# Substitutions in a nanobody designed against a Mucilaginibacter sigma-70 region 2 domain protein

The target is an RNA polymerase sigma-70 region 2 domain-containing protein from Mucilaginibacter.

Target sequence: MLFYTDLSDFELIALIKKDDSNAYKEIYYRYTGILYTHAYSKLQDREEAKDVVQDVFSYLWSRRATIEFQINVSGYLYQSLRNKILK

Starting nanobody (the binder), numbered sequentially: QVQLVESGGGLVQAGDSLRLACAASGIDVDTYAMGWFRQAPGKEREYIARIPRRVDIAWYADSVKGRYTISRDNAKNTAYLQMNSLKPEDTANYYCAADPNYLGVLFDDDPAYWGQGTQVTVSS

In silico complex, binder last:
Amino acid sequence: MLFYTDLSDFELIALIKKDDSNAYKEIYYRYTGILYTHAYSKLQDREEAKDVVQDVFSYLWSRRATIEFQINVSGYLYQSLRNKILK
Amino acid sequence: QVQLVESGGGLVQAGDSLRLACAASGIDVDTYAMGWFRQAPGKEREYIARIPRRVDIAWYADSVKGRYTISRDNAKNTAYLQMNSLKPEDTANYYCAADPNYLGVLFDDDPAYWGQGTQVTVSS
């Protein structure tokens, strides 16, 4: 189990809930680019898009113990992004 | 206005440890991403470490992973770089940097704010 890149999103979240920072970093690598692209498409501002993407990931880490995924990890992240954009 | 002031550099022997400090004013170190970079003579500036805003998960360049630790102290408004097991190739001018929105290498962005640097020299 040396390669976090081989783990599913769900397996990574389980590790994140156990305070595994490397699992957090793997989710970050998987999603930062596509979340940024989506945020930029809505905001049309590079700095605002980076700002909301950072908030999605800081929220994921700070709330990791209590978050319940009803669908999947990608759906959770996009909903979190949408909420940060609308705020 | 933002000001970052590094301290703690000096001349040490291989295997020694040093702790660098970056005192910040004009920003809160908790609401900005903080980072450390270094530049050796004749080389390009190299990313070393960063810590995102509000999250205490640190990121490191492979060249220093396991030997360096970045941290921050919100009460002192200061970021730190603990450097252990120093090698002659760690000799460089070390810079503190800050940016509210730095996402890392994926975006090829430089931080907005920089300190003046502090010299670290590691003799063999």
């Amino acid at each position: 189990m040396l390669f976090y890149t081989d783990l599913s999103d769900f397996e990574l979240i389980a590790l994140i809930k156990k305070d595994d920072s490397n699992a957090y970093k793997e989710i970050y690598y998987r999603y930062t680019g596509i979340l940024y692209t989506h945020a930029y498409s809505k905001l049309q501002d590079r700095e605002e898009a980076k700002d909301v993407v950072q908030d999605v990931f800081s929220y994921l880490w700070s709330r990791r113990a209590t978050i319940e995924f009803q669908i999947n990890v990608s759906g959770y992240l996009y909903q979190s992004l949408r909420n940060k954009i609308l705020k | 206005q933002v000001q970052l002031v590094e301290s703690g550099g000096g001349l040490v022997q291989a295997g020694d440890s040093l702790r660098l400090a970056c005192a910040a004013s004009g920003i809160d170190v908790d609401t900005y991403a903080m980072g450390w970079f270094r530049q050796a003579p004749g080389k390009e500036r190299e990313y070393i470490a960063r810590i995102p805003r509000r999250v205490d998960i640190a990121w490191y360049a492979d060249s220093v992973k396991g030997r360096y630790t970045i941290s921050r102290d919100n009460a002192k408004n200061t970021a730190y770089l603990q450097m252990n097991s120093l090698k002659p190739e760690d000799t460089a001018n070390y810079y503190c940097a800050a940016d509210p929105n730095y996402l890392g290498v994926l975006f090829d962005d430089d931080p907005a704010y920089w300190g003046q640097g502090t010299q670290v020299t590691v003799s063999s």

All structures and outcomes described here are computational predictions, not measurements, and real binding may differ.

## 1. W59Y and L103W

With W59Y and L103W, predicted binding suffers greatly, and the starting design remains the parent sequence. In the parent, Trp59 of CDR2 lies against target Lys25, Tyr28 and Tyr29. Leu103 of CDR3 rests on target Lys50 and Gln54, with a backbone hydrogen bond to Tyr28. The variant has no reliable modelled pose. Tryptophan may be too bulky for the leucine's site, but the substitutions cannot be separated.

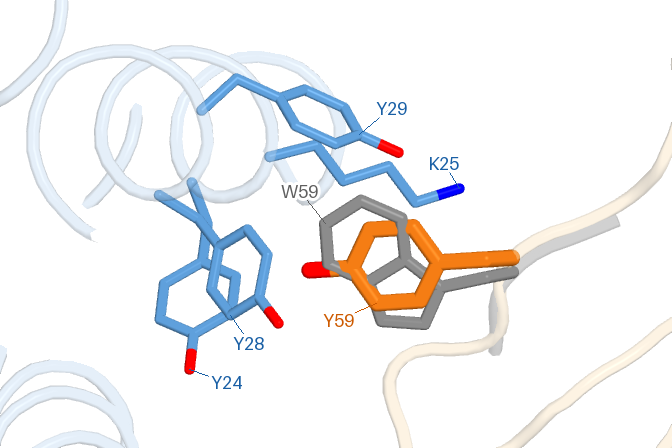
W59Y near target Lys25, Tyr28 and Tyr29, with the old side chain gray, the new one orange and target residues blue. These views use one predicted model apiece and draw its polar contacts as dashes; the description keeps to bonds found in a majority of the models.

## 2. W59Q, N101H and L106Y

The W59Q/N101H/L106Y variant is predicted to bind far less avidly than the parent sequence, and no dependable complex emerges. Glutamine removes the aromatic surface at binder position 59. Histidine replaces CDR3 Asn101, which hydrogen-bonds to target Glu47 and Gln54 and touches Lys50 and Asp51. Binder Leu106 has no consistent target contact in the parent, so the first two changes are the more obvious suspects.

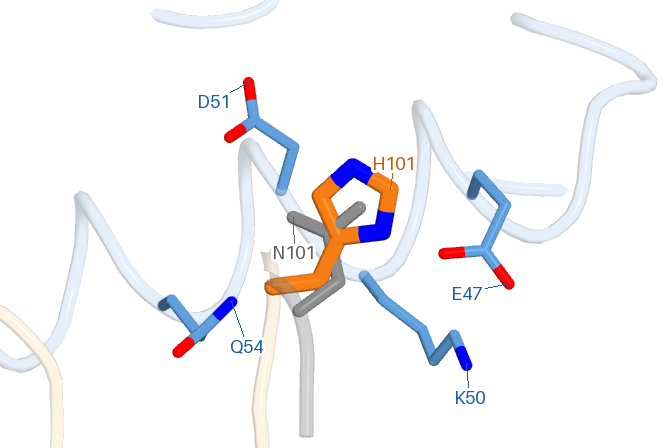
N101H, overlaid on the earlier design's pose, near target Glu47, Lys50, Asp51 and Gln54.

## 3. A58T and W59Y

Were the binder to take on A58T and W59Y, the predicted result would be a large loss of binding. Binder Thr58 keeps the alanine's backbone hydrogen bond to target Lys25. Tyr59 still meets target Lys25 and Tyr28 but no longer reaches Tyr29, and binder Phe107 loses its backbone hydrogen bond to target Arg46. That distant loss suggests that the nanobody sits slightly differently, although either substitution could be responsible.

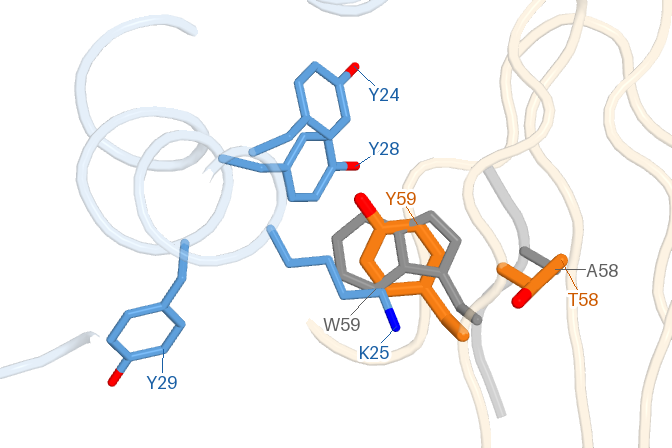
W59Y and A58T beside target Tyr24, Lys25, Tyr28 and Tyr29.

## 4. I57V and W59E

With I57V and W59E, modelled binding suffers severely. In CDR2, Val57 retains the isoleucine's contacts with target Ser21, Tyr24, Lys25 and Trp61. Glu59 touches and hydrogen-bonds to target Tyr29 but gives up Lys25 and Tyr28. A plausible reading is that a polar contact cannot replace a ring spread across this largely aromatic patch, though the shorter valine may contribute.

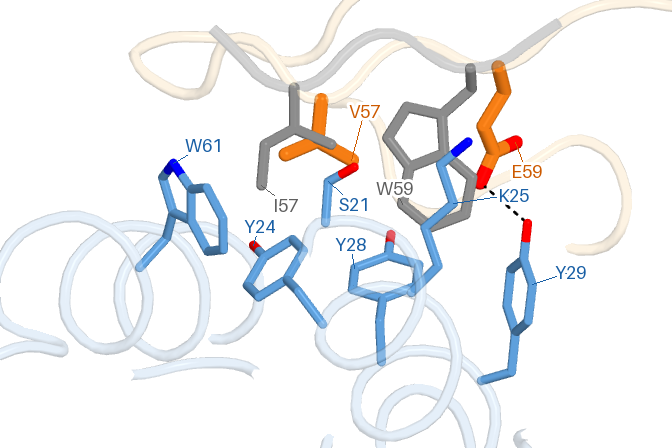
I57V and W59E among target Ser21, Tyr24, Lys25, Tyr28, Tyr29 and Trp61.

## 5. W59Y and F107K

The W59Y/F107K variant is predicted to bind more avidly than the parent sequence, and it becomes the new parent. Here binder Tyr59 keeps the tryptophan's contacts with target Lys25, Tyr28 and Tyr29. In CDR3, Phe107 lies on target Thr32 and Tyr36 and bonds through its backbone to Arg46, whereas Lys107 only grazes Arg46.

Neighbouring binder residues take over the vacated surface: Val105 now meets target Tyr29 and Thr32, and Leu106 meets Tyr36. The loop may fit better with these aliphatic side chains against the helix. Since W59Y also appears in the unfavourable designs 1 and 3, its effect cannot be judged apart from its partners.

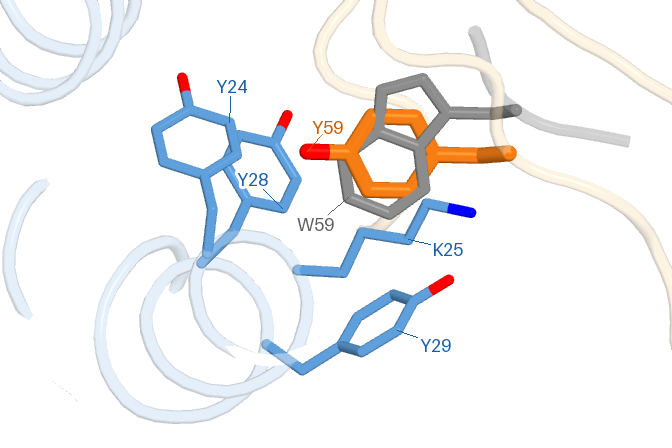
W59Y with target Tyr24, Lys25, Tyr28 and Tyr29.

## 6. R50Q, L103I and D108Y

Introducing R50Q, L103I and D108Y is expected to cause a large loss of binding. Binder position 50 only skims target Tyr28 with either side chain, and Tyr108 loses the aspartate's marginal contact with target Arg46. The clearest change is at binder position 103, where isoleucine still touches target Lys50, Val53 and Gln54 but loses Thr32 and the backbone hydrogen bond to Tyr28. Branching next to the backbone may displace the loop, suggesting that shape matters here as well as hydrophobicity.

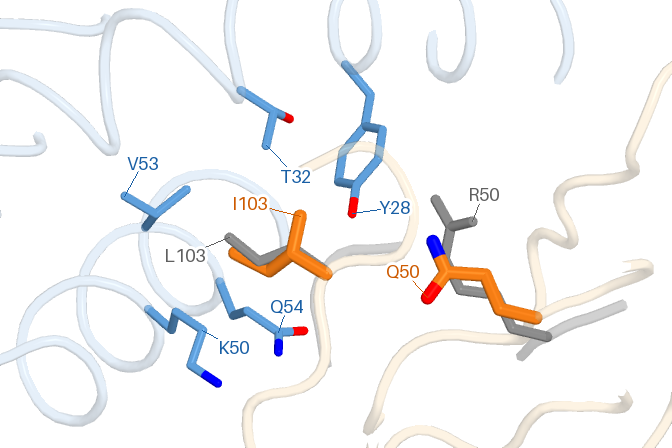
L103I and R50Q with target Tyr28, Thr32, Lys50, Val53 and Gln54.

## 7. Y59I and L103Q

On making Y59I and L103Q, predicted binding suffers sharply, and the binder cannot be placed with confidence. Isoleucine removes the flat ring that covers target Lys25, Tyr28 and Tyr29. Glutamine brings a polar amide to where binder Leu103 nestles among target Thr32, Lys50, Val53 and Gln54. Either change could undermine the nonpolar packing.

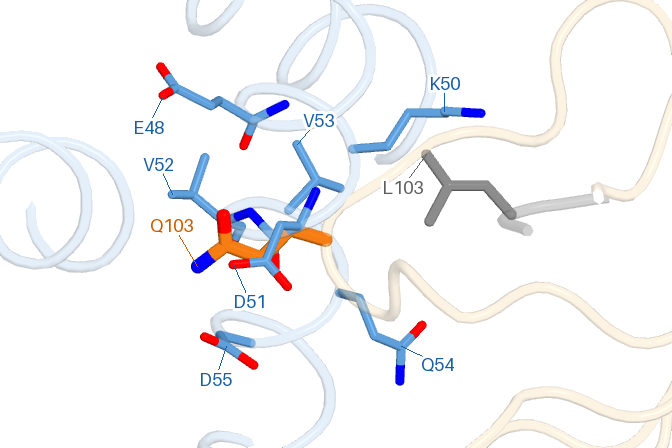
L103Q, superposed on the earlier design's pose, near target Lys50, Val53 and Gln54.

## 8. Y59W and N101K

The Y59W/N101K variant is expected to bind less avidly than the parent sequence. Binder Trp59 touches the same target residues as the tyrosine, and Val105 gains contact with target Tyr28. Binder Lys101 lies along target Glu47, Lys50 and Asp51, but it lacks the asparagine's hydrogen bond to Glu47 and forms no salt bridge despite the nearby acids. These modest changes do not clearly explain the decline.

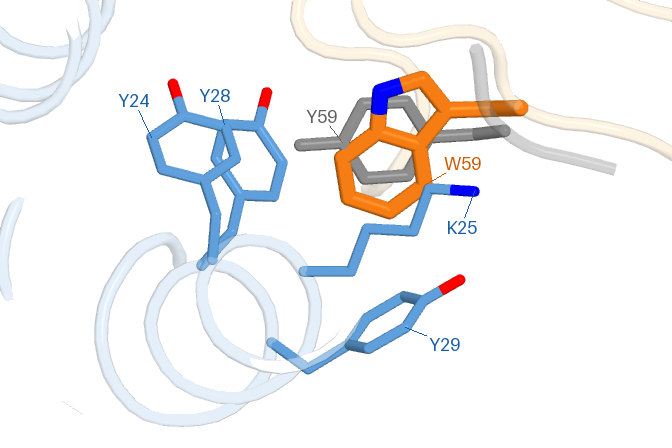
Y59W next to target Tyr24, Lys25, Tyr28 and Tyr29.

## 9. R53H, Y59W and N101R

Were the binder to acquire R53H, Y59W and N101R, a large loss of binding would be expected. In the parent sequence, CDR2 Arg53 forms salt bridges with target Asp51 and Asp55, hydrogen-bonds to the Asp51 backbone and rests on Gln54. Histidine, shorter and mostly uncharged, keeps only the Gln54 contact.

Binder Arg101 trades the hydrogen bond to target Glu47 for a salt bridge to Asp51, while Trp59 and Val105 behave as in design 8. The steeper decline here plausibly reflects the loss of Arg53, although position 101 also differs between the two designs.

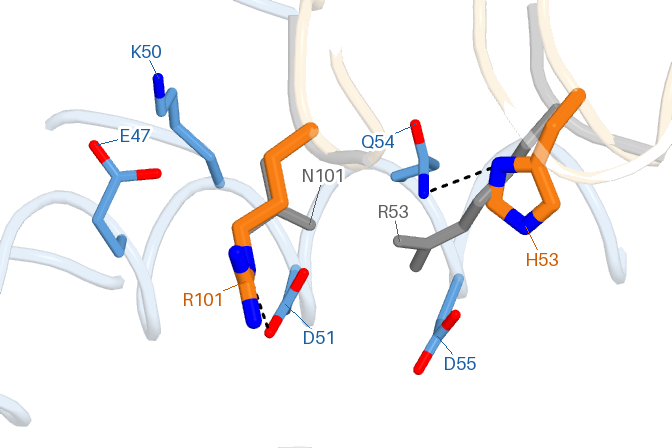
N101R and R53H facing target Glu47, Lys50, Asp51, Gln54 and Asp55.

## 10. V55E, D99F and N101R

With V55E, D99F and N101R, computed binding suffers heavily, and no trustworthy pose is found. Binder Val55, in CDR2, sits against target Ser58 and Trp61, where a carboxylate would probably be poorly accommodated. D99F removes a CDR3 negative charge close to target Glu47, which might relieve repulsion, but it also adds a bulky ring. Arginine at binder position 101 is compatible with a pose in design 9, so it is unlikely to explain this result alone.

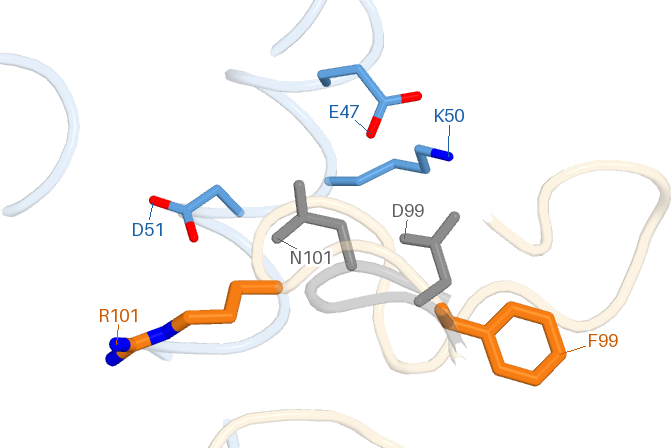
N101R and D99F, laid onto the earlier design's pose, near target Glu47, Lys50 and Asp51.

## 11. V105I and L106F

The V105I/L106F variant is predicted to bind about as well as the parent sequence, which is retained. Binder Ile105 keeps target Thr32 but loses Tyr29, and Phe106 keeps target Tyr36 but loses Lys50. This stretch of CDR3 appears to tolerate somewhat larger hydrophobic side chains without profiting from them.

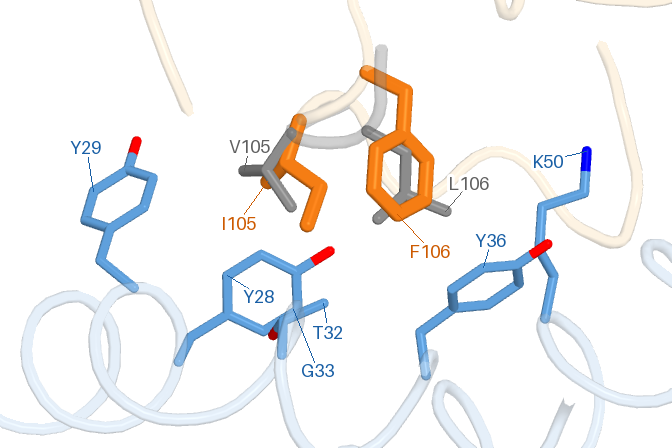
V105I and L106F near target Tyr29, Thr32, Tyr36 and Lys50.

## 12. R50D, R53H and L106D

Adopting R50D, R53H and L106D would bring a large predicted loss of binding, with no credible complex. The binder gives up the arginine that pairs with target Asp51 and Asp55, reverses the charge at position 50, and places an acid where Leu106 lies on target Tyr36 and Lys50. The shift toward negative charge probably suits this partly acidic surface poorly, but individual effects are unresolved.

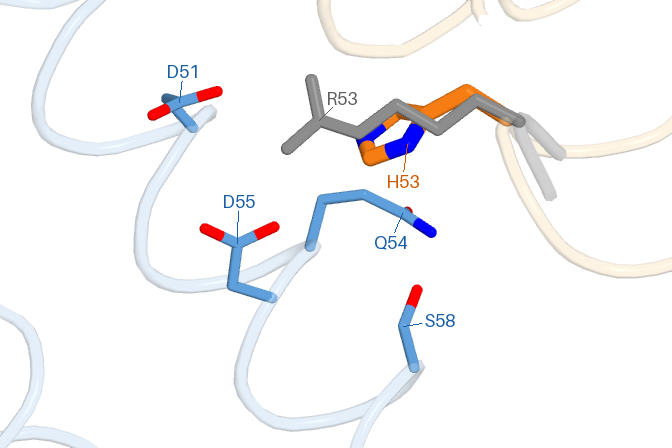
R53H, overlaid on the earlier design's pose, opposite target Asp51, Gln54, Asp55 and Ser58.

## 13. R53N and L103D

With R53N and L103D, predicted binding suffers greatly, and the binder's placement is uncertain. Neutral asparagine cannot reproduce the salt bridges from binder Arg53 to target Asp51 and Asp55. Aspartate puts a charge into the leucine's site by target Thr32 and Val53, where shedding water would probably be costly. Either substitution might be enough to disrupt the interface.

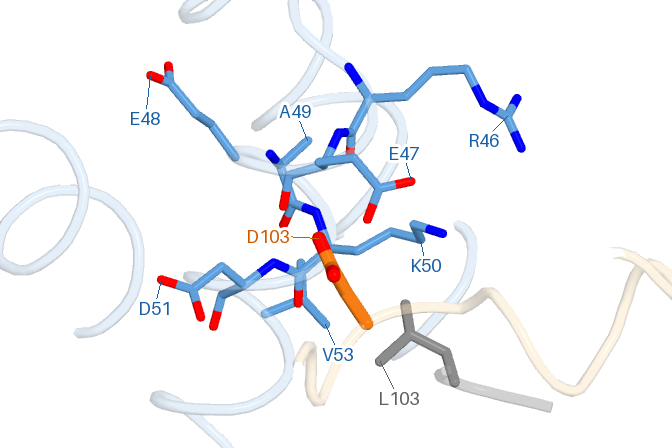
L103D, superposed on the earlier design's pose, near target Glu47, Lys50, Asp51 and Val53.

## 14. Y59F, N101K and D109E

The Y59F/N101K/D109E variant is expected to bind more avidly than the parent sequence, and all three substitutions are carried forward. Binder Phe59 preserves the contacts with target Lys25, Tyr28 and Tyr29, so the tyrosine hydroxyl seems dispensable. Lys101 lies along target Glu47, Lys50 and Asp51, without the asparagine's hydrogen bond. In CDR3, Glu109 keeps the aspartate's salt bridge to target Lys50, loses the one to Arg46, and no longer sits close to the like-charged Glu47.

Elsewhere, binder Val55 gains contact with target Tyr24, Leu103 reaches target Tyr36, and the Tyr102 backbone hydrogen-bonds to target Gln54. Reduced repulsion and closer seating may explain the gain. No single substitution can be credited, and N101K also occurs in the less favourable design 8.

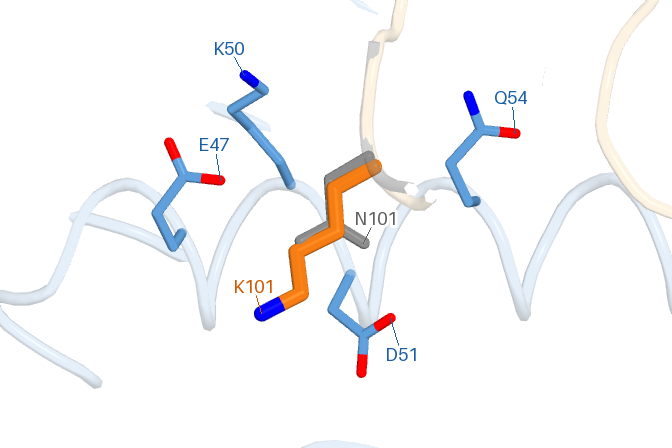
N101K alongside target Glu47, Lys50, Asp51 and Gln54.

## 15. F59D, K101H and L103Y

Were the binder to take on F59D, K101H and L103Y, the predicted result would be a severe loss of binding. No reliable pose is obtained. Aspartate removes the ring facing target Tyr28 and Tyr29, and histidine shortens the side chain that runs along target Glu47 and Asp51. Tyrosine may also crowd the site of binder Leu103, now bordered by target Thr32, Tyr36, Lys50, Val53 and Gln54.

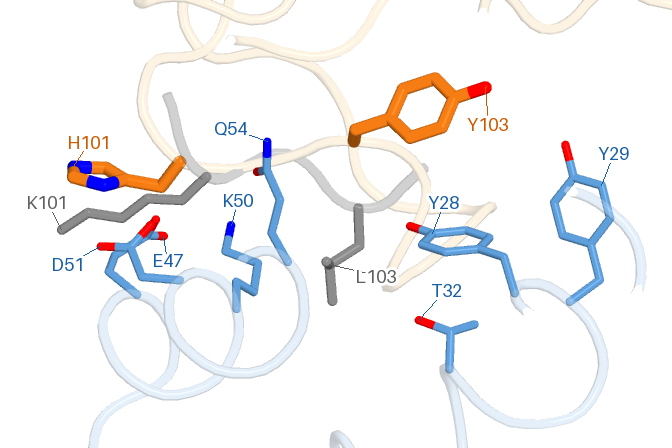
L103Y and K101H with target Tyr28, Thr32, Glu47, Lys50, Asp51 and Gln54.

## 16. L103Y and L106H

With L103Y and L106H, modelled binding suffers badly, and the complex is again poorly defined. Both binder leucines touch target Tyr36 and Lys50, and both give way to more polar rings. Because phenylalanine is tolerated at position 106 in design 11, a ring there need not be harmful. Crowding at 103 or the polarity of histidine is the likelier cause.

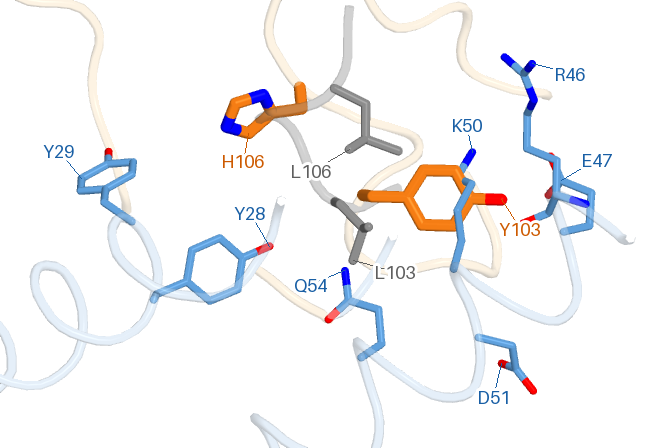
L103Y and L106H, laid onto the earlier design's pose, near target Tyr28, Arg46, Lys50 and Gln54.

## 17. V55F and L103F

The V55F/L103F variant is predicted to bind far less avidly than the parent sequence, and it has no dependable pose. Both substitutions preserve hydrophobicity but add bulk, one where binder Val55 meets target Tyr24, Ser58 and Trp61, the other in the Leu103 site. At least one of these spaces is probably too confined for a phenyl ring.

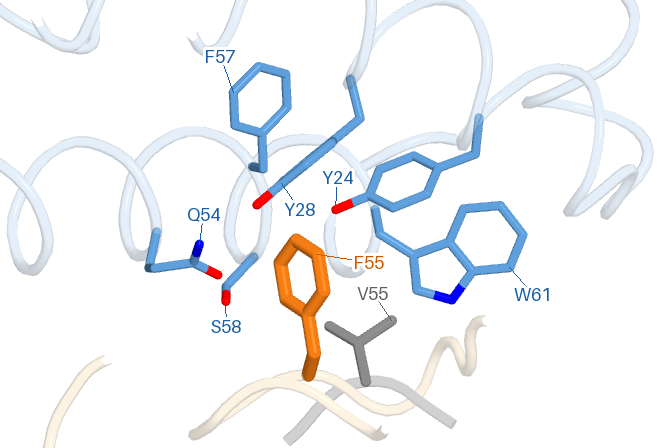
V55F near target Tyr24, Ser58 and Trp61.

## Final design and what the target favours

Design 14 is the best overall. It differs from the start by W59F, N101K, F107K and D109E, has a confidently modelled interface, and is predicted to bind more strongly.

Final sequence: QVQLVESGGGLVQAGDSLRLACAASGIDVDTYAMGWFRQAPGKEREYIARIPRRVDIAFYADSVKGRYTISRDNAKNTAYLQMNSLKPEDTANYYCAADPKYLGVLKDEDPAYWGQGTQVTVSS

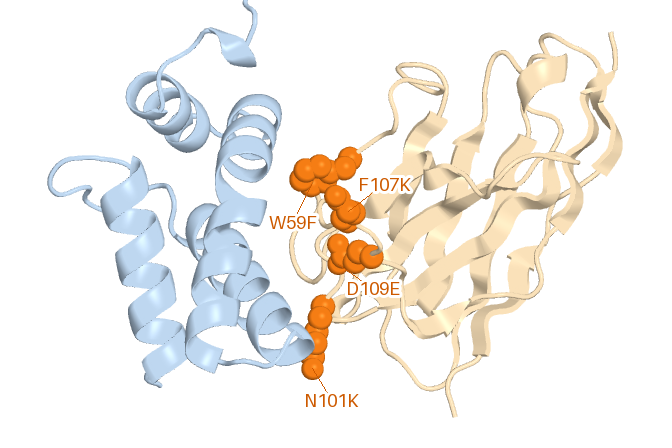
The final complex, with the target pale blue, the binder pale orange and side chains that differ from the start as orange spheres.

Every design combines substitutions, so preferences at single positions are inferences. In CDR2, the predictions favour arginine at 53 to pair with target Asp51 and Asp55, compact hydrophobic residues at 55 and 57 beside target Tyr24 and Trp61, and an aromatic ring at 59 across target Lys25, Tyr28 and Tyr29.

In CDR3, they favour leucine at 103, with its backbone bonded to target Tyr28, and hydrophobic residues at 105 and 106 against target Thr32 and Tyr36. Lysine at 107 accompanies this arrangement while contributing little direct contact. Lysine at 101 and glutamate at 109, the latter paired with target Lys50, are favoured in combination with Phe59.

The predictions argue against replacing binder Arg53 or Leu103, removing the ring at 59, placing charge or bulk at 55, and putting polar side chains at 106. Every design containing such a change is predicted to bind far more weakly than its parent.